# An antibody Fv at the surface of the thioesterase YigI

The starting design is an antibody Fv whose heavy chain (HC) lies across strands of the target, the medium/long-chain acyl-CoA thioesterase YigI from Alphaproteobacteria, while its light chain (LC) meets the N-terminal loop.

Target sequence: MSLVKHEKLSPFVEFLGVEIVHQGDDRVATLLPPQTVLQNRKGDIHGGVLATLLDTTLGMAARGGMEEQAASSTLSLTVNYLSPARGELLCNARCVRRGRSIRFVEGQVTDNRGEVVATAIATFKVFATNNKSADRPRSGLVE

Starting design: VH: QVQLVQSGAEVRKPGASVKVSCKASGDNFVREAYSWVRQAPGQGLEWMGSILPHYGFIAYAQKFQGRVTITADESTSTAYMELSSLRSEDTAIYYCARSELSPLFMDSWGKGTLVTVSS VL: DIQMTQSPSTLSASIGDRVTITCRASEGIKDRLAWYQQKPGKAPKLLIYKASNLQSGAPSRFSGSGSGTDFTLTISSLQPDDFATYYCQQSNFYPYTFGGGTKLEIK

This is the structural model for those sequences.
């Protein structure tokens, strides 16, 4: 089993303060520390932030076991917002089906108490090597 | 505060296995990682692996892959480390340590468990 | 594996001295670095987390700095209680490697 390197996050995801907790062959966990700039007037974290957290985390799980230059593109992401999200959030994802070029991934976001505040299912197109010609796939969300 | 109580010293012959326990008082195992770090006599610290009990994530240092098994029991708030196929080089103090998930620093340590491997 | 190179390996100093210990990572680890103090026969104790944050209960004469690959632990005025071995550790990449340690001895 090879050493797992925490991949470099995109500038927007880094700006949000997302931290990688665990990145393995088919499971990934990320953390979003609390930040007032991401909240609405009620103190709840914006749904778009949750979608970005999920898209990023599920995408990493989709590329699991591939070389660190591998790329992915979101084909679909369905998010269920189950309850208000507050405080520090943990997102965990796993790849449930590994096709040759299509990966099926699921994940959830939990709060400090371990309560699930959002769930997602997604499909990703994966590429074994990163293309230098800038034809790199992009997610369907802000990634 | 979190207190980590480890099982007592062990003596084993080469080729045997050992299982060390670490009971966490004052922690609910929801948002914490538990790590195993060893220190051979006169040597530095070596991370062996970590577990996030609530989520079931486990990571091992490649050096120990295949010989180490790290588990946890949420109902008793106890983490375990089992090391198999023991060699004399495995003689060391084995520490458990606790960290919050961000930024994964070990803010609480057990007193250590001496494991001696001799014929 | 990310190699964490500490220097010096041994440092002799007198009470009241300003002491610096360095730690260099073989790849960028952001600020995911901790400093631990260990006295003989005792478990390590966290001093600094996230490169520069002083752990609750640690003396204010300890400070940490750096990001990326180069990190420094500073003791502004050495006290008798500070003679110990110091380890850095990165938590950005598995395995979470430690530096080789710096033994701080009385001169």
């Amino acid at each position: 089993m090879s050493l797992v390197k925490h991949e470099k996050l995109s500038p927007f995801v880094e700006f949000l303060g997302v931290e990688i907790v665990h990145q393995g062959d088919d499971r990934v966990a990320t953390l979003l520390p609390p930040q007032t700039v991401l909240q609405n007037r009620k103190g709840d974290i914006h749904g778009g932030v949750l979608a970005t957290l999920l898209d990023t985390t599920l995408g990493m799980a989709a590329r699991g076991g591939m070389e660190e230059q591998a790329a992915s593109s979101t084909l679909s992401l369905t998010v269920n917002y189950l309850s208000p999200a507050r405080g520090e959030l943990l997102c965990n994802a796993r790849c449930v089906r590994r096709g040759r070029s299509i990966r099926f991934v699921e994940g959830q976001v939990t709060d400090n108490r371990g309560e699930v505040v959002a769930t997602a299912i997604a499909t990703f197109k994966v590429f074994a090597t990163n293309n230098k010609s800038a034809d790199r796939p992009r997610s369907g969300l802000v990634e | 505060q979190v207190q980590l109580v480890q099982s007592g010293a062990e003596v084993r012959k080469p080729g045997a296995s050992v299982k060390v326990s670490c009971k966490a008082s004052g922690d609910n195992f929801v948002r914490e990682a538990y790590s195993w770090v060893r220190q051979a006599p006169g040597q530095g610290l070596e991370w062996m692996g970590s577990i996030l009990p609530h989520y079931g994530f486990i990571a091992y240092a490649q050096k120990f892959q295949g010989r180490v098994t790290i588990t946890a029991d949420e109902s008793t708030s106890t983490a375990y480390m089992e090391l198999s196929s023991l060699r004399s080089e495995d003689t060391a103090i084995y520490y458990c340590a606790r960290s919050e998930l961000s930024p994964l620093f070990m803010d609480s340590w057990g007193k250590g468990t001496l494991v001696t491997v001799s014929s | 594996d990310i190699q964490m190179t500490q220097s010096p390996s041994t440092l002799s100093a007198s009470i009241g001295d300003r002491v610096t210990i360095t730690c260099r990572a073989s790849e960028g680890i952001k600020d995911r670095l901790a400093w631990y103090q260990q006295k003989p026969g005792k478990a390590p104790k966290l001093l600094i987390y996230k490169a520069s944050n002083l752990q609750s209960g640690a003396p204010s004469r300890f400070s940490g700095s750096g990001s990326g690959t180069d990190f420094t632990l500073t003791i502004s005025s050495l006290q008798p209680d500070d003679f110990a071995t110091y380890y850095c550790q990165q938590s950005n990449f598995y395995p979470y490697t430690f530096g080789g340690g710096t033994k701080l001895e009385i001169k």

Numbering is sequential along each chain, and residues without an HC or LC label belong to the target. All structures and outcomes here are computed predictions, untested by experiment.

HC Tyr55 rests on Leu90, HC Phe57 covers His22, Arg27, Ala29 and Asn92, and HC Arg31 forms a salt bridge with Glu88. LC Phe93, LC Tyr94 and LC Pro95 lie along Leu3 to Lys5, while LC Lys30 and LC Arg32 pair with Glu14 and Glu19, respectively. Each variant is made from, and compared with, the best design so far, called the reference.

## The CDR3 loops and the target's N-terminus

If the binder is given HC leucine 104 to histidine and LC tyrosine 96 to histidine, it is predicted to bind far worse. HC Leu104 has no steady contact and LC Tyr96 only grazes His6 and Val21, yet the variant cannot be placed reliably. Such sparse contacts do not explain the loss.

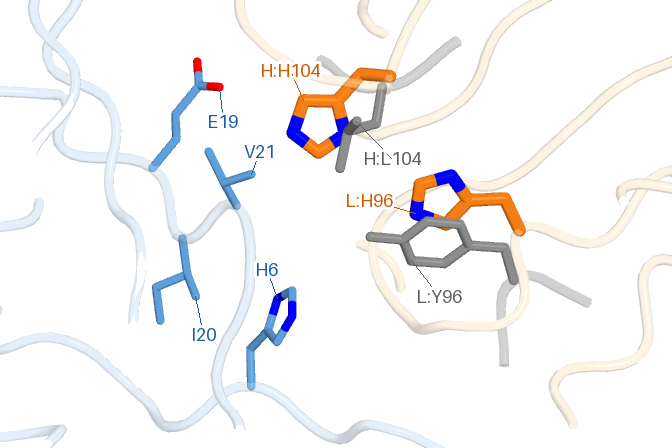
HC leucine 104 to histidine and LC tyrosine 96 to histidine, with old side chains gray, new ones orange, and target His6, Glu19, Ile20 and Val21 blue. Each close-up shows one of several predicted models, with close polar atoms joined by dashes; a bond that most other predictions lack is treated as absent in the text.

Predicted binding after LC arginine 32 to lysine and LC phenylalanine 93 to alanine is improved, and this variant becomes the reference. It gives up the former's salt bridge to Glu19 and the latter's packing on Lys5, while HC Val30 gains contact with Arg113. These changes do not obviously explain the gain.

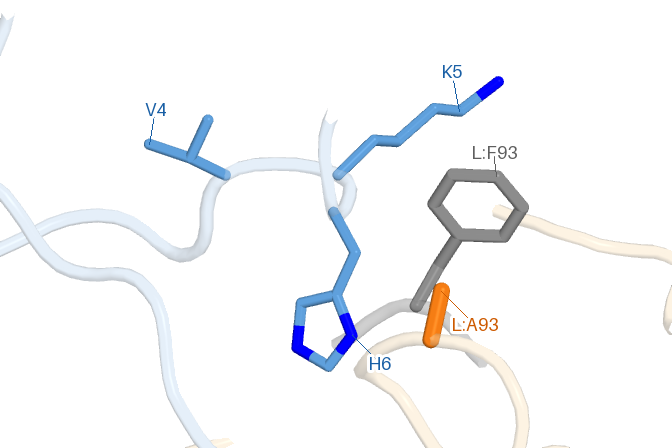
LC phenylalanine 93 to alanine, beside Val4, Lys5 and His6.

## The strand face and the CDR1 loops

Carrying HC tyrosine 55 to phenylalanine, the binder is expected to attach less firmly. The ring keeps Leu90 and adds Ala29 and Asn92, but the hydrogen bond to Thr110 goes with the hydroxyl. Contacts elsewhere with Arg113, Leu3 and the Thr110 backbone also disappear, perhaps outweighing the new packing.

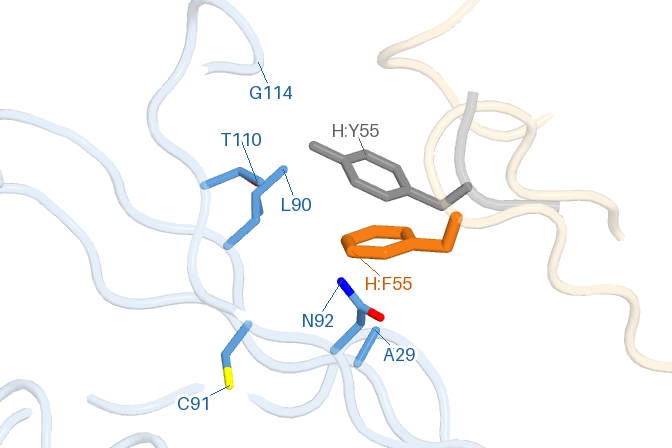
HC tyrosine 55 to phenylalanine, among Ala29, Leu90, Asn92 and Thr110.

The variant combining HC valine 30 to lysine with LC lysine 32 to arginine is modelled as much the weaker binder, with no dependable pose. The starting design accommodates LC Arg32, so suspicion falls on HC Lys30, whose positive charge replaces a valine lying against Arg113.

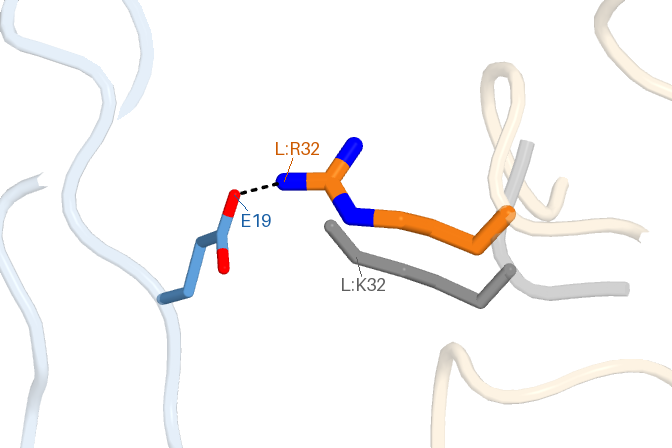
LC lysine 32 to arginine, near Glu19.

Versus the reference, the variant with HC tyrosine 55 to phenylalanine and LC lysine 30 to glutamine is predicted to be the stronger binder, and both mutations are kept. LC Gln30 trades the Glu14 salt bridge for a hydrogen bond to the His6 backbone and packing against Lys8. The pose shifts: HC Phe55 again covers Ala29, Leu90 and Asn92, HC His54 reaches Leu90 and Thr110, and HC Leu101 meets Val21. Since the phenylalanine alone is unfavorable, the glutamine appears to make the difference, possibly by letting the Fv settle differently.

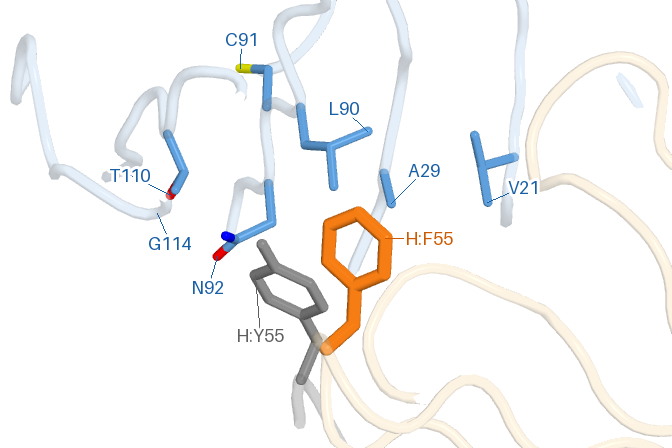
HC tyrosine 55 to phenylalanine, with Val21, Ala29, Leu90 and Asn92.

Mutating HC arginine 31 to histidine and HC phenylalanine 57 to glycine is predicted to reduce affinity sharply. The histidine still hydrogen-bonds to Glu88 but lacks the salt bridge, and the glycine leaves Arg27 and Ala29, scarcely reaching His22. The pose moves and HC His54 loses its packing; either mutation could be responsible.

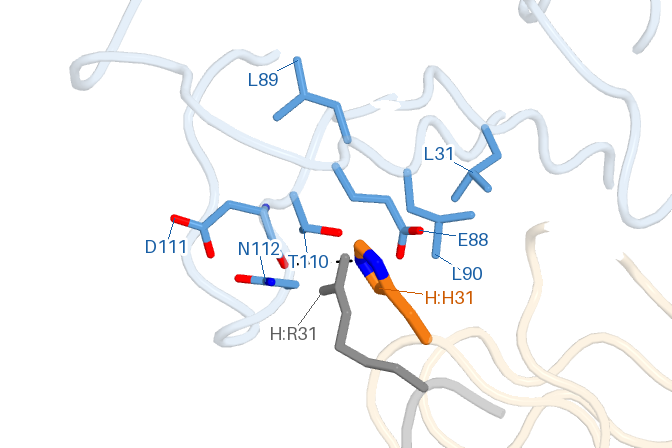
HC arginine 31 to histidine, beside Glu88, Leu90, Asp111 and Asn112.

## Around His6, Val21 and His22

Given LC asparagine 92 to threonine and LC alanine 93 to tryptophan, the binder is expected to bind far worse, and its placement becomes uncertain. In the reference, LC Asn92 pairs backbone to backbone with His6, and LC Ala93 fits against Leu3 and Lys5. A bulky indole may obstruct this close approach.

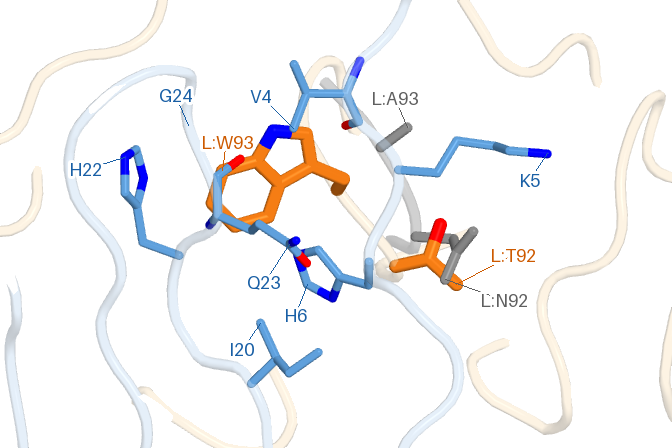
LC asparagine 92 to threonine and LC alanine 93 to tryptophan, overlaid on the earlier pose near Val4, Lys5, His6 and His22.

Computed binding after HC leucine 104 to isoleucine and LC tyrosine 94 to serine is reduced. The isoleucine loses only a marginal contact with Val21, whereas the serine forfeits both a hydrogen bond and packing with His22, the likelier cause. Hydrogen bonds to Arg27 and Glu19 are also lost elsewhere.

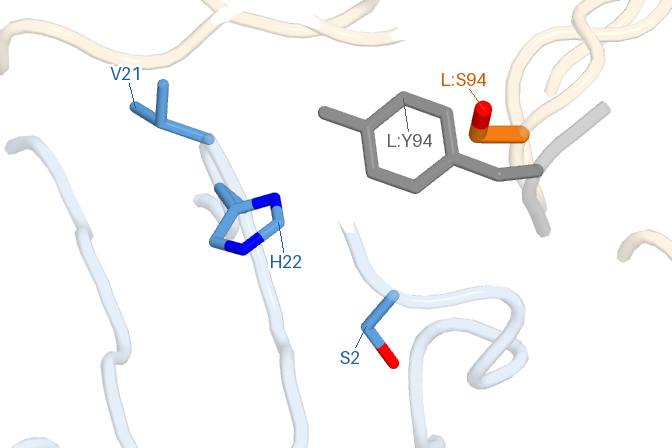
LC tyrosine 94 to serine, with Ser2, Val21 and His22.

Carrying HC leucine 101 to tyrosine and LC lysine 50 to leucine, the binder is predicted to attach far less firmly, without a well-defined pose. The tyrosine may be too large for the leucine's place against Val21 and Leu90, and the LC mutation removes the charge that pairs with Glu19.

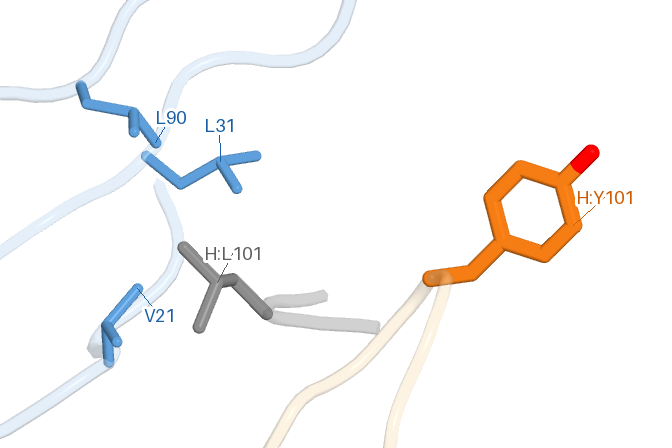
HC leucine 101 to tyrosine, overlaid on the earlier pose beside Val21, Leu31 and Leu90.

The variant built with HC phenylalanine 55 to glutamine and LC tyrosine 94 to phenylalanine is modelled as a much weaker binder. It lacks both the ring that covers Ala29, Leu90 and Asn92 and the hydroxyl that presumably bonds to His22. No trustworthy pose emerges to show new contacts.

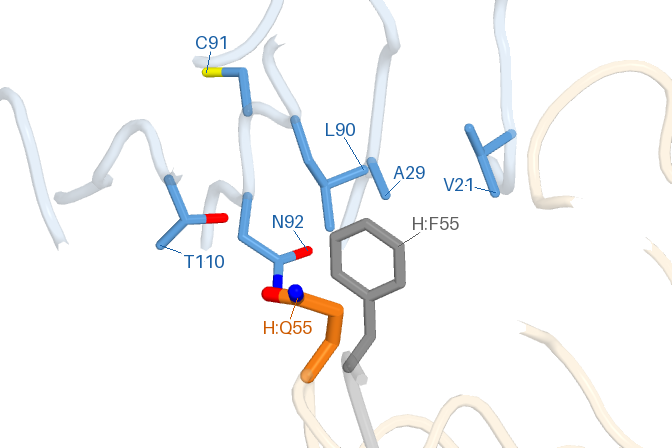
HC phenylalanine 55 to glutamine, among Ala29, Leu90, Asn92 and Thr110.

## The CDR1 loops at His6 and Glu88

Versus the reference, the LC lysine 32 to phenylalanine variant is predicted to be the weaker binder. The ring still lies against His6 but cannot replace the lysine's hydrogen bond to it, suggesting that packing alone is insufficient here. The backbone bond from HC Phe55 to Arg27 also lapses.

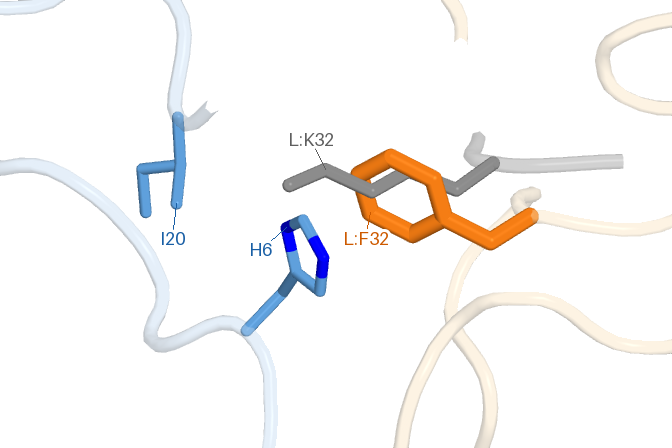
LC lysine 32 to phenylalanine, beside His6 and Ile20.

Mutating HC arginine 31 to serine and LC glutamine 30 to leucine is predicted to lower affinity greatly, leaving the pose unresolved. Serine cannot reproduce the arginine's salt bridge to Glu88, and leucine has no amide to offer the His6 backbone, so two polar anchors are probably lost together.

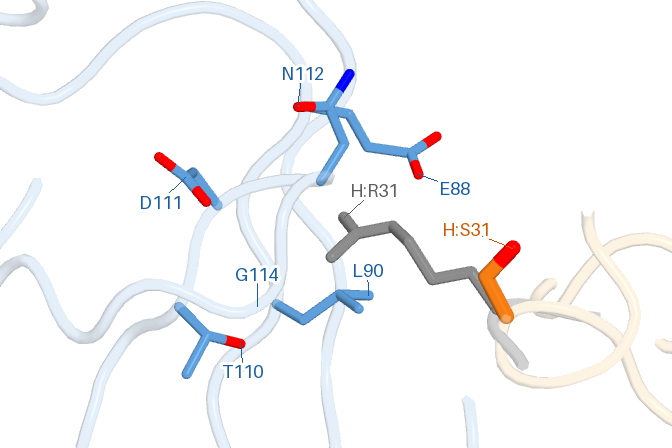
HC arginine 31 to serine, near Glu88, Leu90 and Asp111.

If the binder receives HC arginine 31 to threonine and LC lysine 32 to leucine, it is expected to bind far worse, again with no reliable placement. Threonine lacks the reach and charge that suit Glu88, while leucine, like phenylalanine, cannot supply the side-chain hydrogen bond to His6. Their effects cannot be separated.

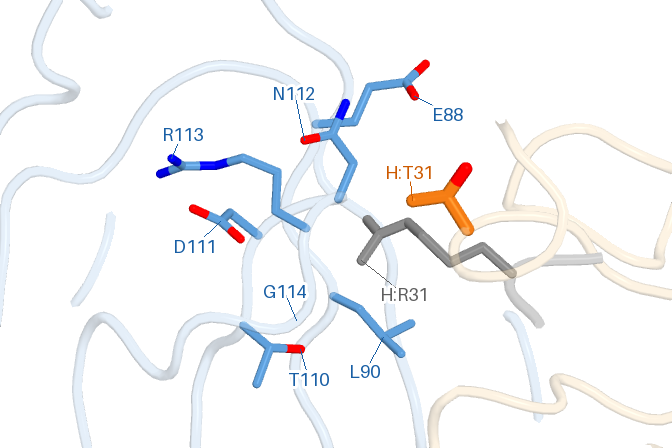
HC arginine 31 to threonine, near Glu88, Leu90, Asp111 and Arg113.

## The heavy-chain loops and the Lys5 edge

Predicted binding after HC phenylalanine 57 to isoleucine is improved, making this variant the reference. Isoleucine keeps the packing against His22, though the ring also reached Arg27 and Ala29. The contacts do not explain the gain; a smaller, branched hydrophobic group may simply fit more easily.

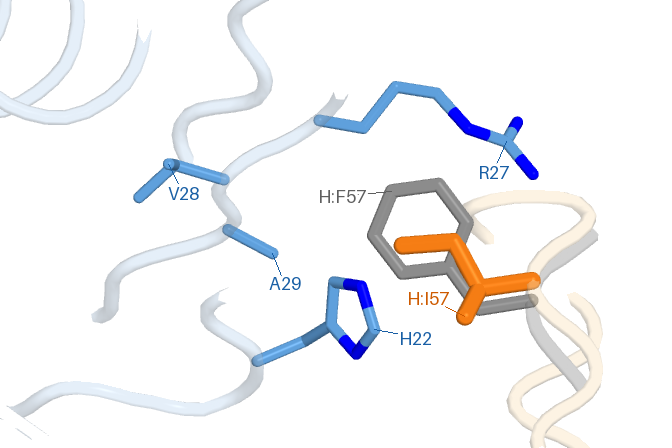
HC phenylalanine 57 to isoleucine, with His22, Arg27, Val28 and Ala29.

Carrying HC serine 99 to alanine, the binder is expected to attach with about equal firmness. Neither side chain makes lasting contact with the target, and the reference retains serine.

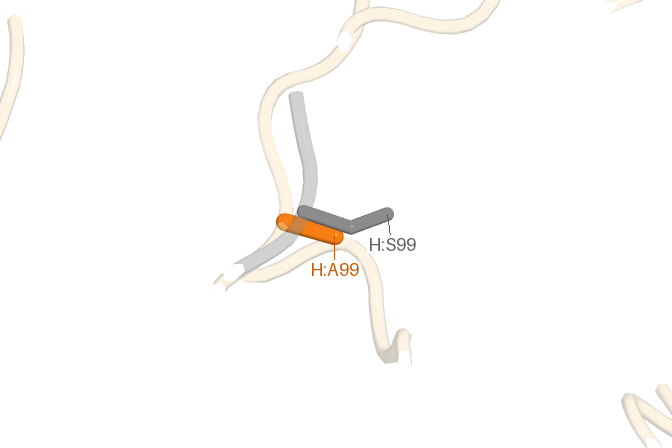
HC serine 99 to alanine, with no target residue close enough to draw.

The variant with HC proline 103 to serine and LC glutamate 27 to aspartate is modelled as the stronger binder and becomes the reference. The shorter acid preserves the salt bridge to Lys5 and now also packs against it. Glu19 gains a salt bridge from LC Lys50 and loses a hydrogen bond from HC Ser102. HC position 103 has no steady contact before or after, but could contribute through loop flexibility.

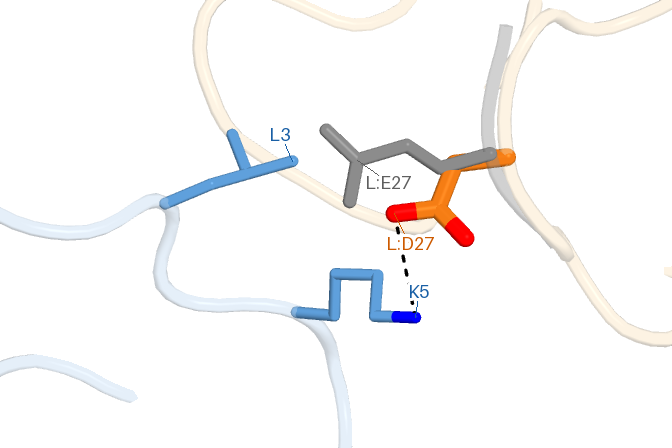
LC glutamate 27 to aspartate, beside Leu3 and Lys5.

HC phenylalanine 55 to glutamine, on its own, is predicted to reduce affinity. Glutamine keeps the backbone bond to Arg27 and contact with Leu90 but leaves Ala29 and Asn92, and neighboring HC His54 loses its packing. A flexible polar chain seems a poor substitute for a flat ring on these strands.

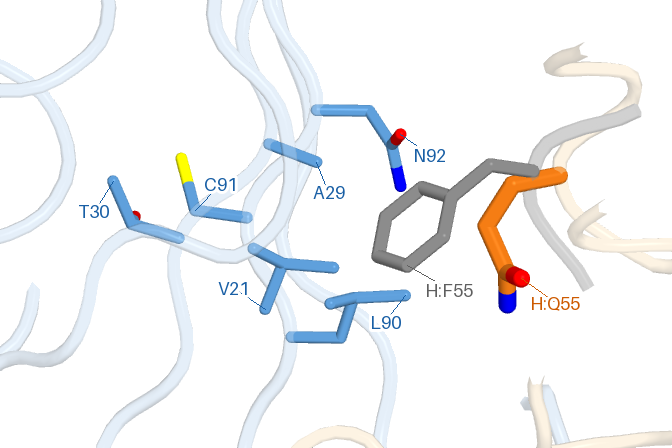
HC phenylalanine 55 to glutamine, with Val21, Ala29, Leu90 and Asn92.

## The interface as a whole

The best design is the reference established by HC Ser103 and LC Asp27. It also carries HC Phe55, HC Ile57, LC Gln30, LC Lys32 and LC Ala93. It is predicted to bind far better than the start, and its interface is modelled with confidence.

Final design: VH: QVQLVQSGAEVRKPGASVKVSCKASGDNFVREAYSWVRQAPGQGLEWMGSILPHFGIIAYAQKFQGRVTITADESTSTAYMELSSLRSEDTAIYYCARSELSSLFMDSWGKGTLVTVSS VL: DIQMTQSPSTLSASIGDRVTITCRASDGIQDKLAWYQQKPGKAPKLLIYKASNLQSGAPSRFSGSGSGTDFTLTISSLQPDDFATYYCQQSNAYPYTFGGGTKLEIK

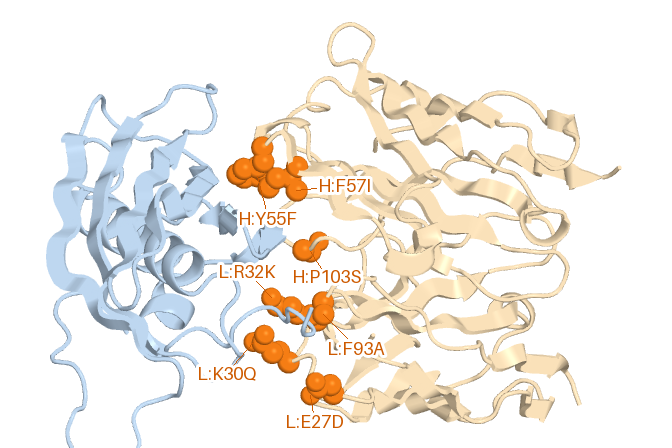
The final complex, with the target pale blue, the binder pale orange and side chains that differ from the start as orange spheres.

On the target's strands, the predictions favor well-sized hydrophobic groups: an aromatic ring at HC 55 over Ala29, Leu90 and Asn92, isoleucine at HC 57 against His22, and probably leucine at HC 101 against Val21 and Leu90. Along the N-terminal loop they favor hydrogen-bond partners for His6, namely glutamine at LC 30 and lysine at LC 32. Phenylalanine at HC 55 improves on the tyrosine-bearing design only when accompanied by that glutamine.

With less certainty, because the evidence comes from paired mutations, they favor a small residue at LC 93, tyrosine at LC 94 facing His22, and complementary charges: HC Arg31 for Glu88, LC Lys50 for Glu19 and LC Asp27 for Lys5. They argue against removing these polar partners, adding bulk at LC 93 or HC 101, placing positive charge beside Arg113, or stripping the strand contacts with glutamine at HC 55 or glycine at HC 57.